A nanobody against a TusA family sulfurtransferase

The starting design is a nanobody that lies against a helix and a neighboring loop of its target, a TusA family sulfurtransferase from Gammaproteobacteria. All structures here are computed, so every effect on binding is a prediction rather than a measurement.

Target sequence: MPQKTAAEILDASGLTCPMPLLKTKLRLNAMGDGERLEVLATDAGSARDIPAYIRLSRHRLEHQECNGNQFRFVILCGGCESGETITTSC

Starting nanobody: QLQLVESGGGLVQAGGSLRLSCTASGSIYDAGWFRQGPGKEREFVAVIDFRYGETYYVDSVKGRFTISRDNAKNTLYLQMNSLKSEDTAVYYCAADFRRYPNKLYWGKGTRVTVSS

This is the structural model for those sequences.
């Protein structure tokens, strides 16, 4: 069965540090393993802070991209041990 | 108009307790408490997810402060125990509303003074 379903979306656009990171932590705590979270942010600190947090967590950052001041992260809940390499397009 | 109104601040002896409240004029996604001490920048204290109830705290208040919410009243609380002089600050409620999720709204603040 295909597993290319839409990730749960957390739109933190317009919010400044530390709110995008805090909302990401909160949402991931409420999610089950194997679920994906897509985070949207426009705060420049998020490009540093969210990957740094995920690296130290049990989750996996599958994709990170930026287009100007628009940042997008795809996070796999509970995926730290999956072994996949992060994809970055900044 | 979307509003956040804090209450519950006051003067308290070190080691004492206070409970802050913040009432919102509409439905909230996430809300939290920030504080600003004399001559300092505003700093994060605690945040709660109104849908799921998950919380996160700054290390300096863990075990002493408890954030909670009442979805039916659109109200956020901060129970502050074992207060220290360094907790003296103006405490601000902040939230993003379901109606306008891309903007963080701020209350006007409530003053907490912890005396030795």
């Amino acid at each position: 069965m295909p597993q290319k379903t839409a990730a749960e979306i957390l739109d933190a656009s317009g919010l400044t540090c530390p709110m995008p990171l805090l909302k990401t932590k909160l949402r991931l705590n409420a999610m089950g393993d194997g679920e994906r979270l897509e985070v949207l942010a426009t705060d420049a600190g998020s490009a540093r802070d969210i990957p740094a947090y995920i690296r130290l967590s049990r989750h996996r950052l599958e994709h990170q991209e930026c287009n100007g001041n628009q940042f997008r992260f795809v996070i796999l809940c509970g995926g730290c041990e999956s072994g996949e390499t992060i994809t970055t397009s900044c | 108009q979307l509003q956040l109104v804090e209450s519950g601040g006051g003067l308290v002896q070190a080691g004492g307790s206070l409970r802050l409240s913040c009432t919102a004029s509409g439905s909230i996604y996430d809300a939290g408490w920030f504080r600003q001490g004399p001559g300092k920048e505003r700093e994060f204290v605690a945040v709660i997810d109104f849908r799921y109830g998950e919380t996160y705290y700054v290390d300096s208040v863990k075990g002493r402060f408890t954030i909670s919410r009442d979805n039916a009243k659109n109200t956020l609380y901060l129970q502050m125990n074992s207060l220290k002089s360094e907790d003296t600050a103006v405490y601000y409620c902040a939230a993003d509303f379901r109606r306008y999720p891309n903007k963080l709204y701020w209350g006007k603040g409530t003053r907490v003074t912890v005396s030795s």

Numbering is sequential along each chain and follows no antibody scheme. The binder's F34, F44, V47 and L104 cover a hydrophobic patch of target P18, M19, L22 and L26, while its D30 and D96 form salt bridges with target K23. Binder D49, Y52, E54 and Y56 follow the helix toward target A30, and binder N102 reaches the loop.

Q: Binder D30 pairs with target K23, and binder L104 rests on target M19. What happens with D30→Q and L104→I?

A: The pair is predicted to impair binding severely, and no reliable pose emerges. Glutamine cannot form a salt bridge and isoleucine branches closer to the backbone, so either change could be responsible.

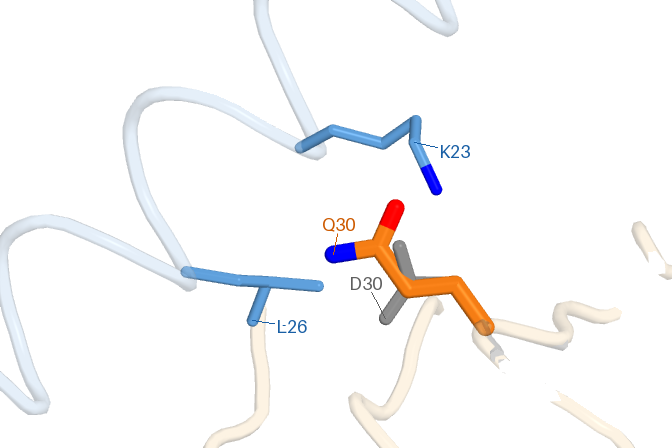
D30→Q is overlaid on the parent's pose near target K23 and L26, with the old side chain gray, the new one orange and target residues blue. Each close-up shows one of several predicted models, with close polar atoms joined by dashes; the text counts only contacts that most of the models share.

Q: Binder D96 also pairs with target K23. What if D96→E lengthens it?

A: Predicted binding is about the same, and the parent sequence stays. E96 keeps the bridge and reaches target L15, while binder F34 loses target M19. Either acid seems to serve.

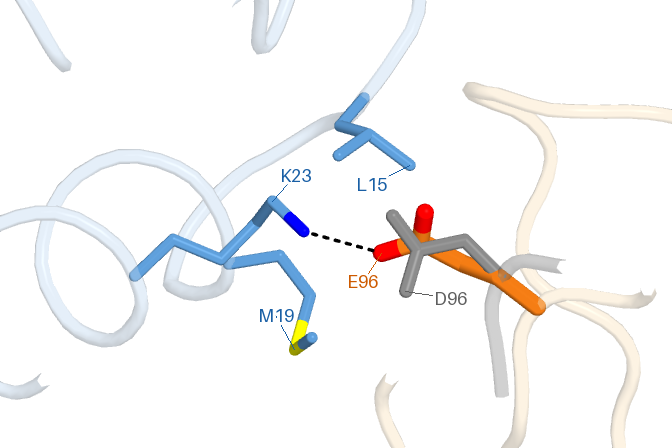
D96→E is shown with target L15, M19 and K23.

Q: Binder N102 lies against target S13 and hydrogen-bonds to its backbone. How does N102→L fare?

A: This change is predicted to impair binding greatly, leaving the pose uncertain. Leucine is similar in size but lacks the amide, which suggests that the hydrogen bond matters.

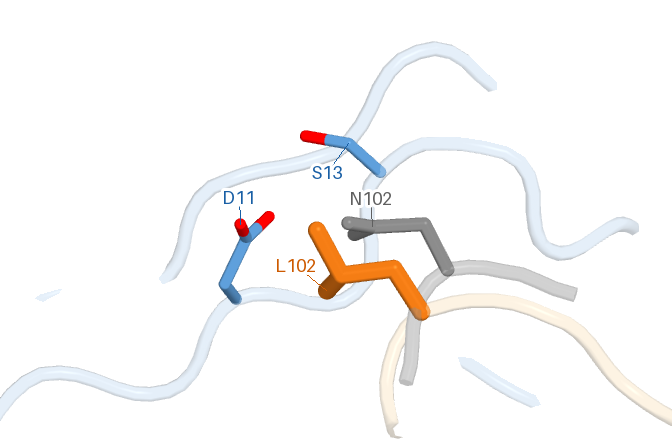
N102→L is overlaid on the parent's pose near target D11 and S13.

Q: Binder D30 holds target K23, and binder V47 touches target L26. What about D30→G with V47→I?

A: A large impairment of binding is predicted, with no dependable placement. Glycine removes the acid and isoleucine adds bulk, but this step cannot separate their effects.

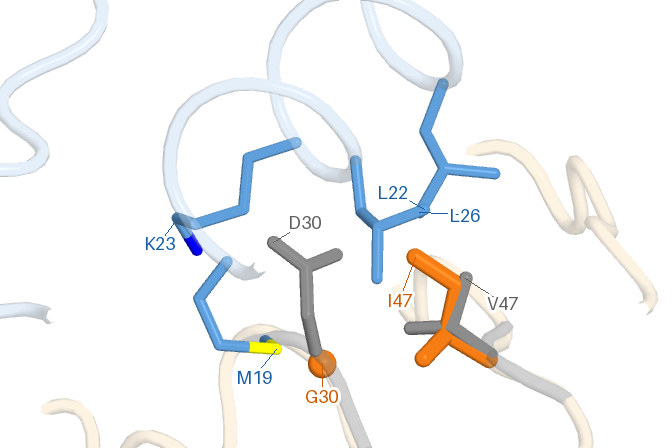
V47→I and D30→G are overlaid on the parent's pose near target M19, L22, K23 and L26.

Q: Binder Y52 covers target A30, while binder Y56 lies on target L22 and K25, hydrogen-bonding to the lysine. What do Y52→D and Y56→Q do?

A: They are predicted to impair binding sharply. The pose is unresolved, though losing both rings plausibly removes much of the packing along the helix.

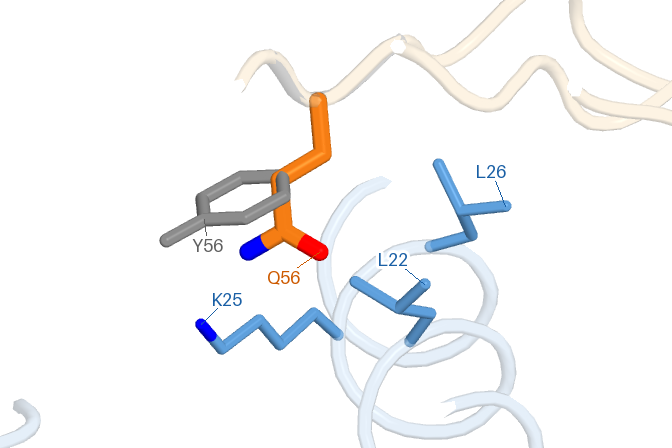
Y56→Q is overlaid on the parent's pose near target L22, K25 and L26.

Q: Binder D49 meets target L26, and binder E54 meets target N29 and A30. What follows from D49→T and E54→I?

A: Predicted binding is badly impaired, and no clear pose is available to explain why. Both new side chains branch near the backbone, and either might fit awkwardly.

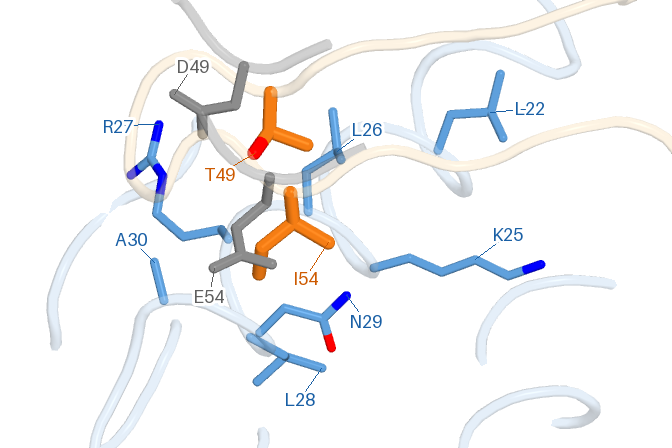
E54→I and D49→T are overlaid on the parent's pose near target L22 and K25 through A30.

Q: Binder E54 lies on target N29 and A30, while binder K103 grazes target L15. What about E54→S with K103→T?

A: This step is predicted to improve binding, and both changes enter the parent sequence. S54 keeps the packing and hydrogen-bonds to the backbone of target L26, while T103 remains peripheral. Binder Y52 gains target R27 and the backbone of binder T55 hydrogen-bonds to target N29, although binder F34 loses target M19. A small hydroxyl side chain may let the helix sit closer, but neither change is tested alone.

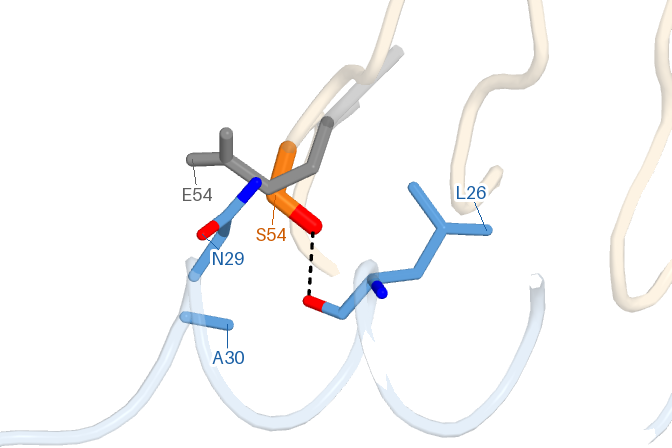
E54→S is shown with target L26, N29 and A30.

Q: Binder Y52 now covers target R27 and A30, and binder P101 brushes target K23. How do Y52→F and P101→G fare?

A: Together they are predicted to impair binding. F52 keeps only target A30, and G101 makes no lasting contact. The missing hydroxyl or a more flexible binder loop could account for it.

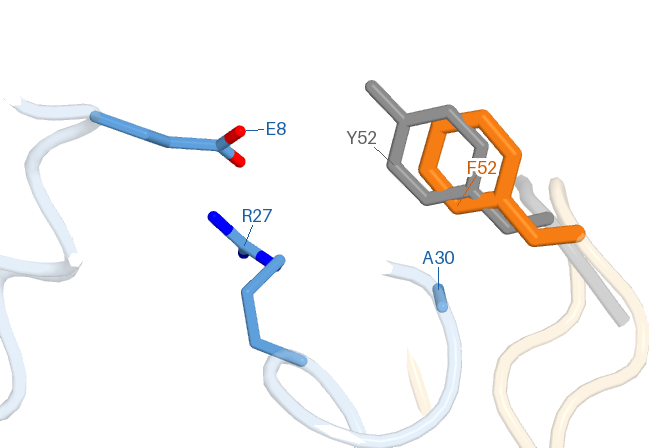
Y52→F is shown with target E8, R27 and A30.

Q: Binder D30 bridges to target K23 and touches target L26, while binder D49 now only skims target L26 and R27. What comes of D30→I and D49→T?

A: The prediction is strongly impaired binding, without a trustworthy pose. Losing the salt bridge is a likely cause, though threonine may contribute.

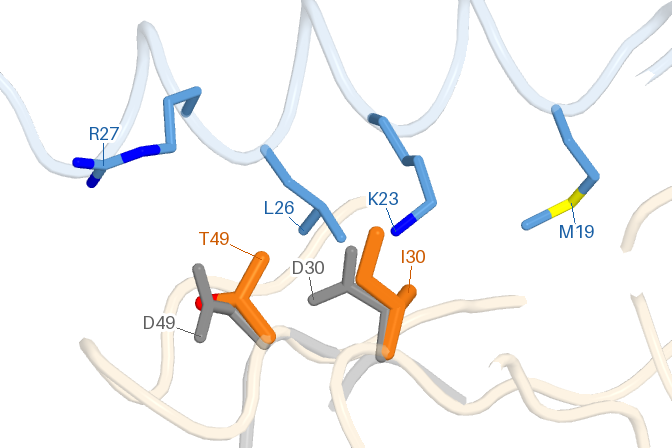
D30→I and D49→T are overlaid on the parent's pose near target M19, K23, L26 and R27.

Q: Given binder D49's faint contact with target L26 and R27, what does D49→S do alone?

A: It is predicted to improve binding and joins the parent sequence. S49 hardly reaches target L26, so the benefit is probably indirect. Binder Y29 and Y52 gain hydrogen bonds to target R27 and E8 respectively, and binder R51 no longer sits close to the like charge of target R27.

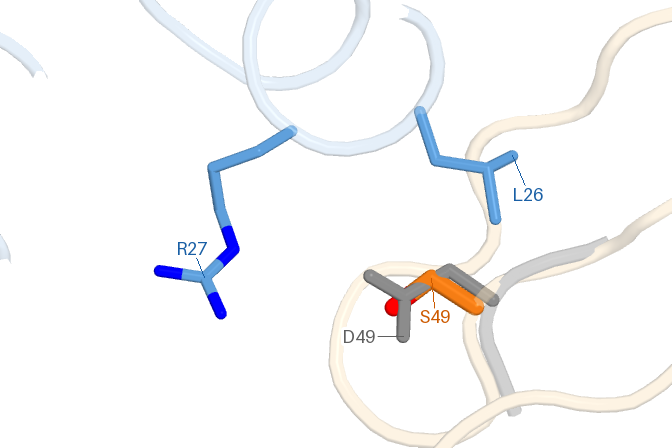
D49→S is shown with target L26 and R27.

Q: Binder D30 still pairs with target K23 and leans on target L26. What if D30→F puts a ring there?

A: Binding is predicted to be heavily impaired, and the nanobody finds no convincing position. Made alone, this change suggests that hydrophobic bulk cannot replace the small acid.

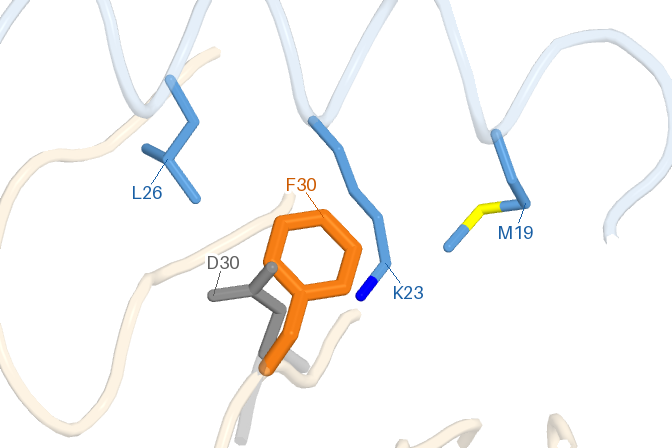
D30→F is shown with target M19, K23 and L26.

Q: Binder I28 has no stable target contact, and binder Y29 hydrogen-bonds to target R27. What happens with I28→L and Y29→L?

A: Improved binding is predicted, and the parent sequence takes both changes. L28 stays off the target, L29 loses the hydrogen bond and just grazes target K23, and binder F34 gains packing against target P18. The contacts do not fully explain the gain, which may reflect a better-seated binder loop.

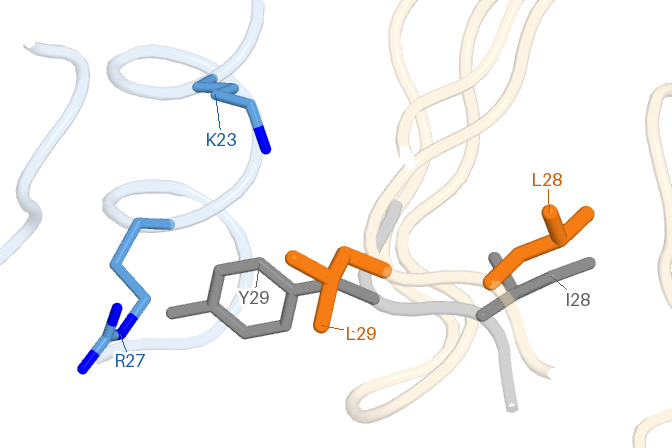
Y29→L and I28→L are shown with target K23 and R27.

Q: Binder S54 hydrogen-bonds to target L26 and touches target N29 and A30, while binder L104 covers target M19. What about S54→G with L104→M?

A: This step is predicted to impair binding greatly, and the pose shifts. M104 reaches target L15 as well as M19, but G54 only brushes target L26. Losing serine's anchor may let the binder slide, or the longer methionine may displace it.

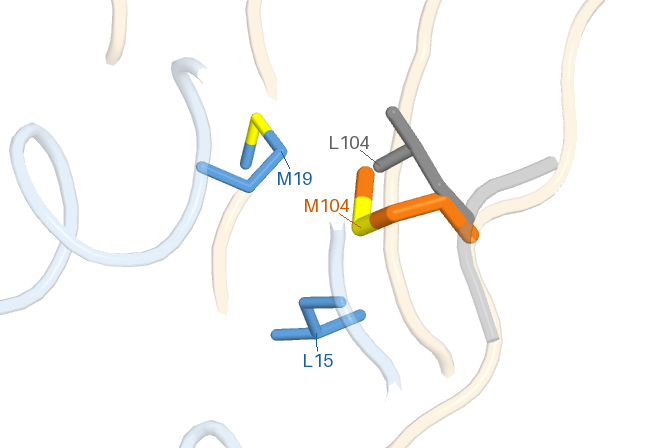
L104→M is shown with target L15 and M19.

Q: Binder S49 skims target L26. Binder N102 now hydrogen-bonds to the backbone of target D11 and S13 and lies against target A12 and S13. How do S49→W and N102→M fare?

A: They are predicted to impair binding severely. W49 takes target R27 and A30 from binder Y52, and binder S54 loses target N29. M102 touches target D11 and S13 without hydrogen bonds. Crowding and lost polar contacts are both plausible causes.

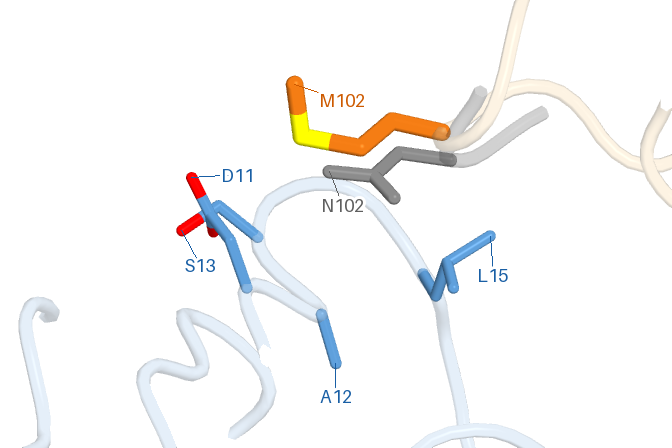
N102→M is shown with target D11, A12, S13 and L15.

Q: Binder D30 pairs with target K23 and, like binder V47, touches target L26. What do D30→Y and V47→I bring?

A: Predicted binding is strongly impaired. Y30 still contacts both target residues, and I47 spreads over target M19, L22 and L26, but the salt bridge is gone. Extra packing apparently fails to compensate, and may itself crowd the helix.

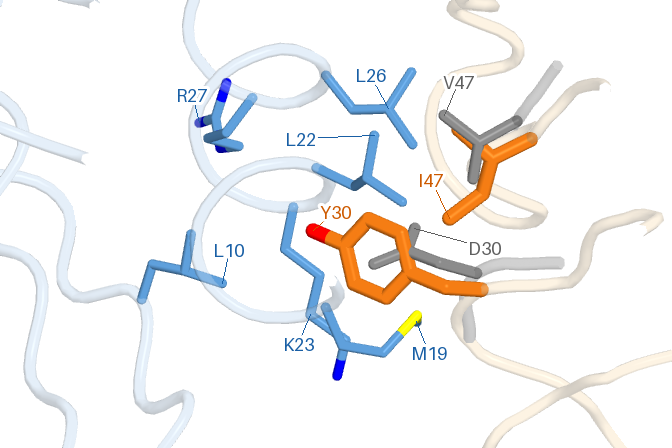
D30→Y and V47→I are shown with target L10, M19, L22, K23, L26 and R27.

Q: Binder Y56 rests on target L22 and K25 and hydrogen-bonds to the latter. What does Y56→R do?

A: It is predicted to impair binding sharply, with no settled pose. Arginine removes the ring and brings positive charge toward a lysine, both probably unfavorable.

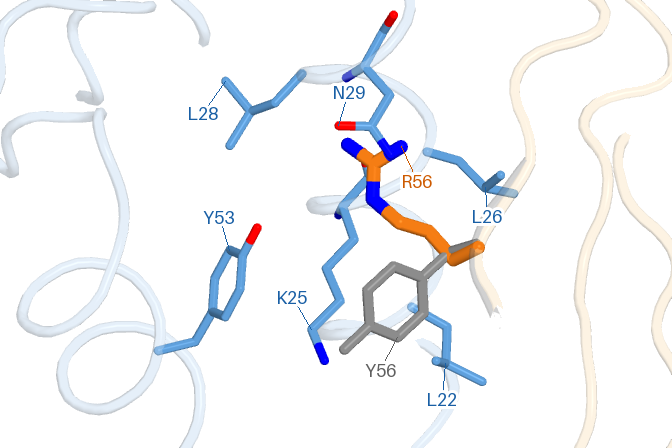
Y56→R is overlaid on the parent's pose near target L22, K25, L26, L28, N29 and Y53.

Q: Binder Y52 covers target R27 and A30, and binder S54 bonds to target L26 while touching target N29 and A30. What about Y52→M with S54→W?

A: Binding is predicted to be greatly impaired. M52 leaves the target, and W54 lies on target L26, R27 and A30 without the hydrogen bond. Target L22 gains binder F34 but loses binder Y56, and binder N102 loses its bond to target D11. The disturbance seems to spread across the interface.

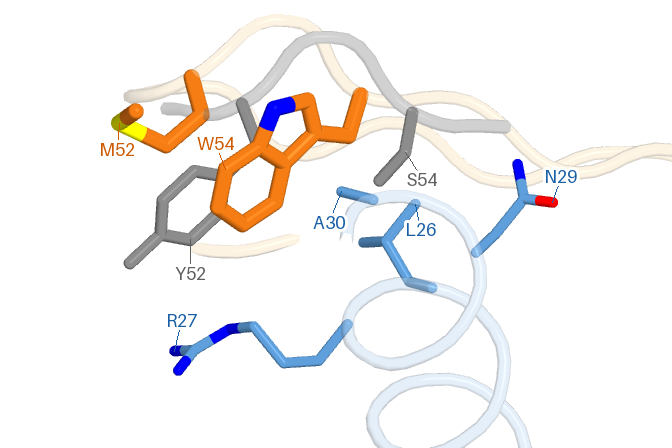
S54→W and Y52→M are shown with target L26, R27, N29 and A30.

Q: Binder D30 bridges to target K23 and touches target L26, while binder N102 hydrogen-bonds to the backbone of target D11 and S13. What follows from D30→F and N102→G?

A: The two are predicted to impair binding heavily, and the placement is uncertain. Phenylalanine cannot pair with the lysine and glycine has no side chain to reach the target loop, so the binder probably loses two polar anchors. How much the glycine adds to the damage is unknown.

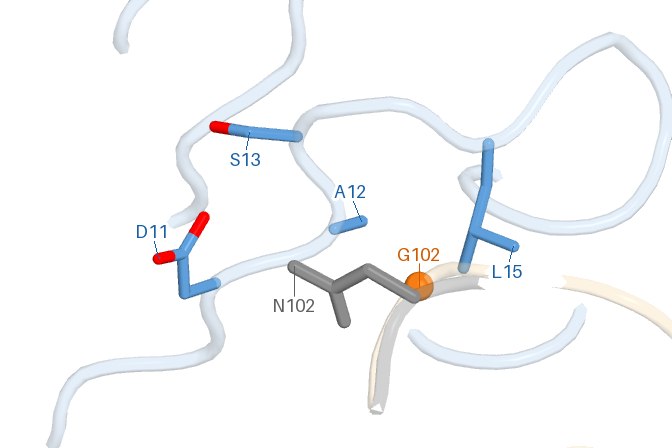
N102→G is overlaid on the parent's pose near target D11, A12, S13 and L15.

Q: Binder S54 hydrogen-bonds to the backbone of target L26 and rests on target N29 and A30. How does S54→I fare alone?

A: This change is predicted to impair binding severely. I54 still touches target N29 and A30, but the hydrogen bond to target L26 disappears, as does the one from binder T55 to target N29. The site appears to prefer a small polar side chain.

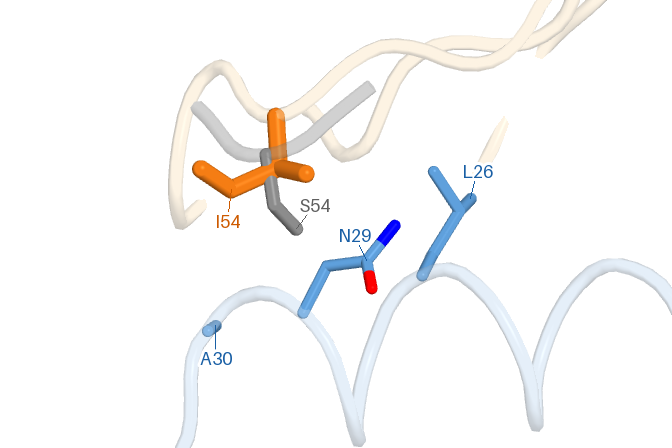
S54→I is shown with target L26, N29 and A30.

The best design carries I28→L, Y29→L, D49→S, E54→S and K103→T. It is predicted to bind far better than the starting nanobody, and its interface is modeled with confidence.

Final nanobody: QLQLVESGGGLVQAGGSLRLSCTASGSLLDAGWFRQGPGKEREFVAVISFRYGSTYYVDSVKGRFTISRDNAKNTLYLQMNSLKSEDTAVYYCAADFRRYPNTLYWGKGTRVTVSS

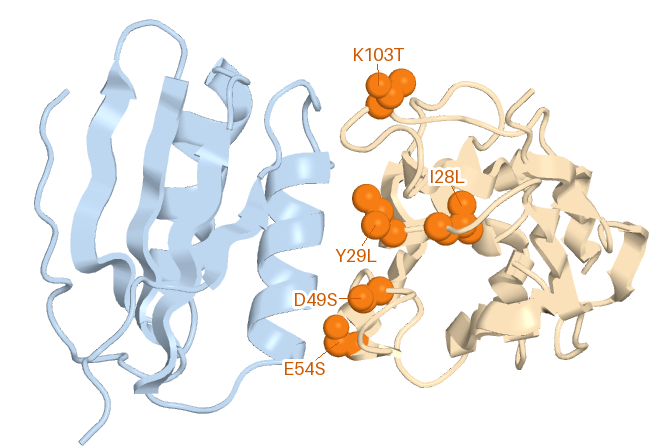
The final complex is shown with the target pale blue, the binder pale orange and the side chains that differ from the start as orange spheres.

What does this target want from a binder? The predictions favor a hydrophobic center bordered by polar anchors. Binder F34, F44, V47 and L104 supply nonpolar side chains for target P18, L22, L26 and M19, respectively. Two binder acids face target K23: aspartate at 30, and either aspartate or glutamate at 96. The amide of binder N102 holds the backbone of target D11 and S13.

Along the helix, the predictions favor tyrosine at binder position 56, against target L22 and K25, and probably at 52, against target R27 and A30. They also favor serine at binder position 54, where it hydrogen-bonds to the backbone of target L26, and at 49, where it seems to leave room for its neighbors. They argue against bulky side chains at those two positions, against arginine beside target K25, and above all against trading the polar contacts of binder D30, S54 or N102 for hydrophobic packing.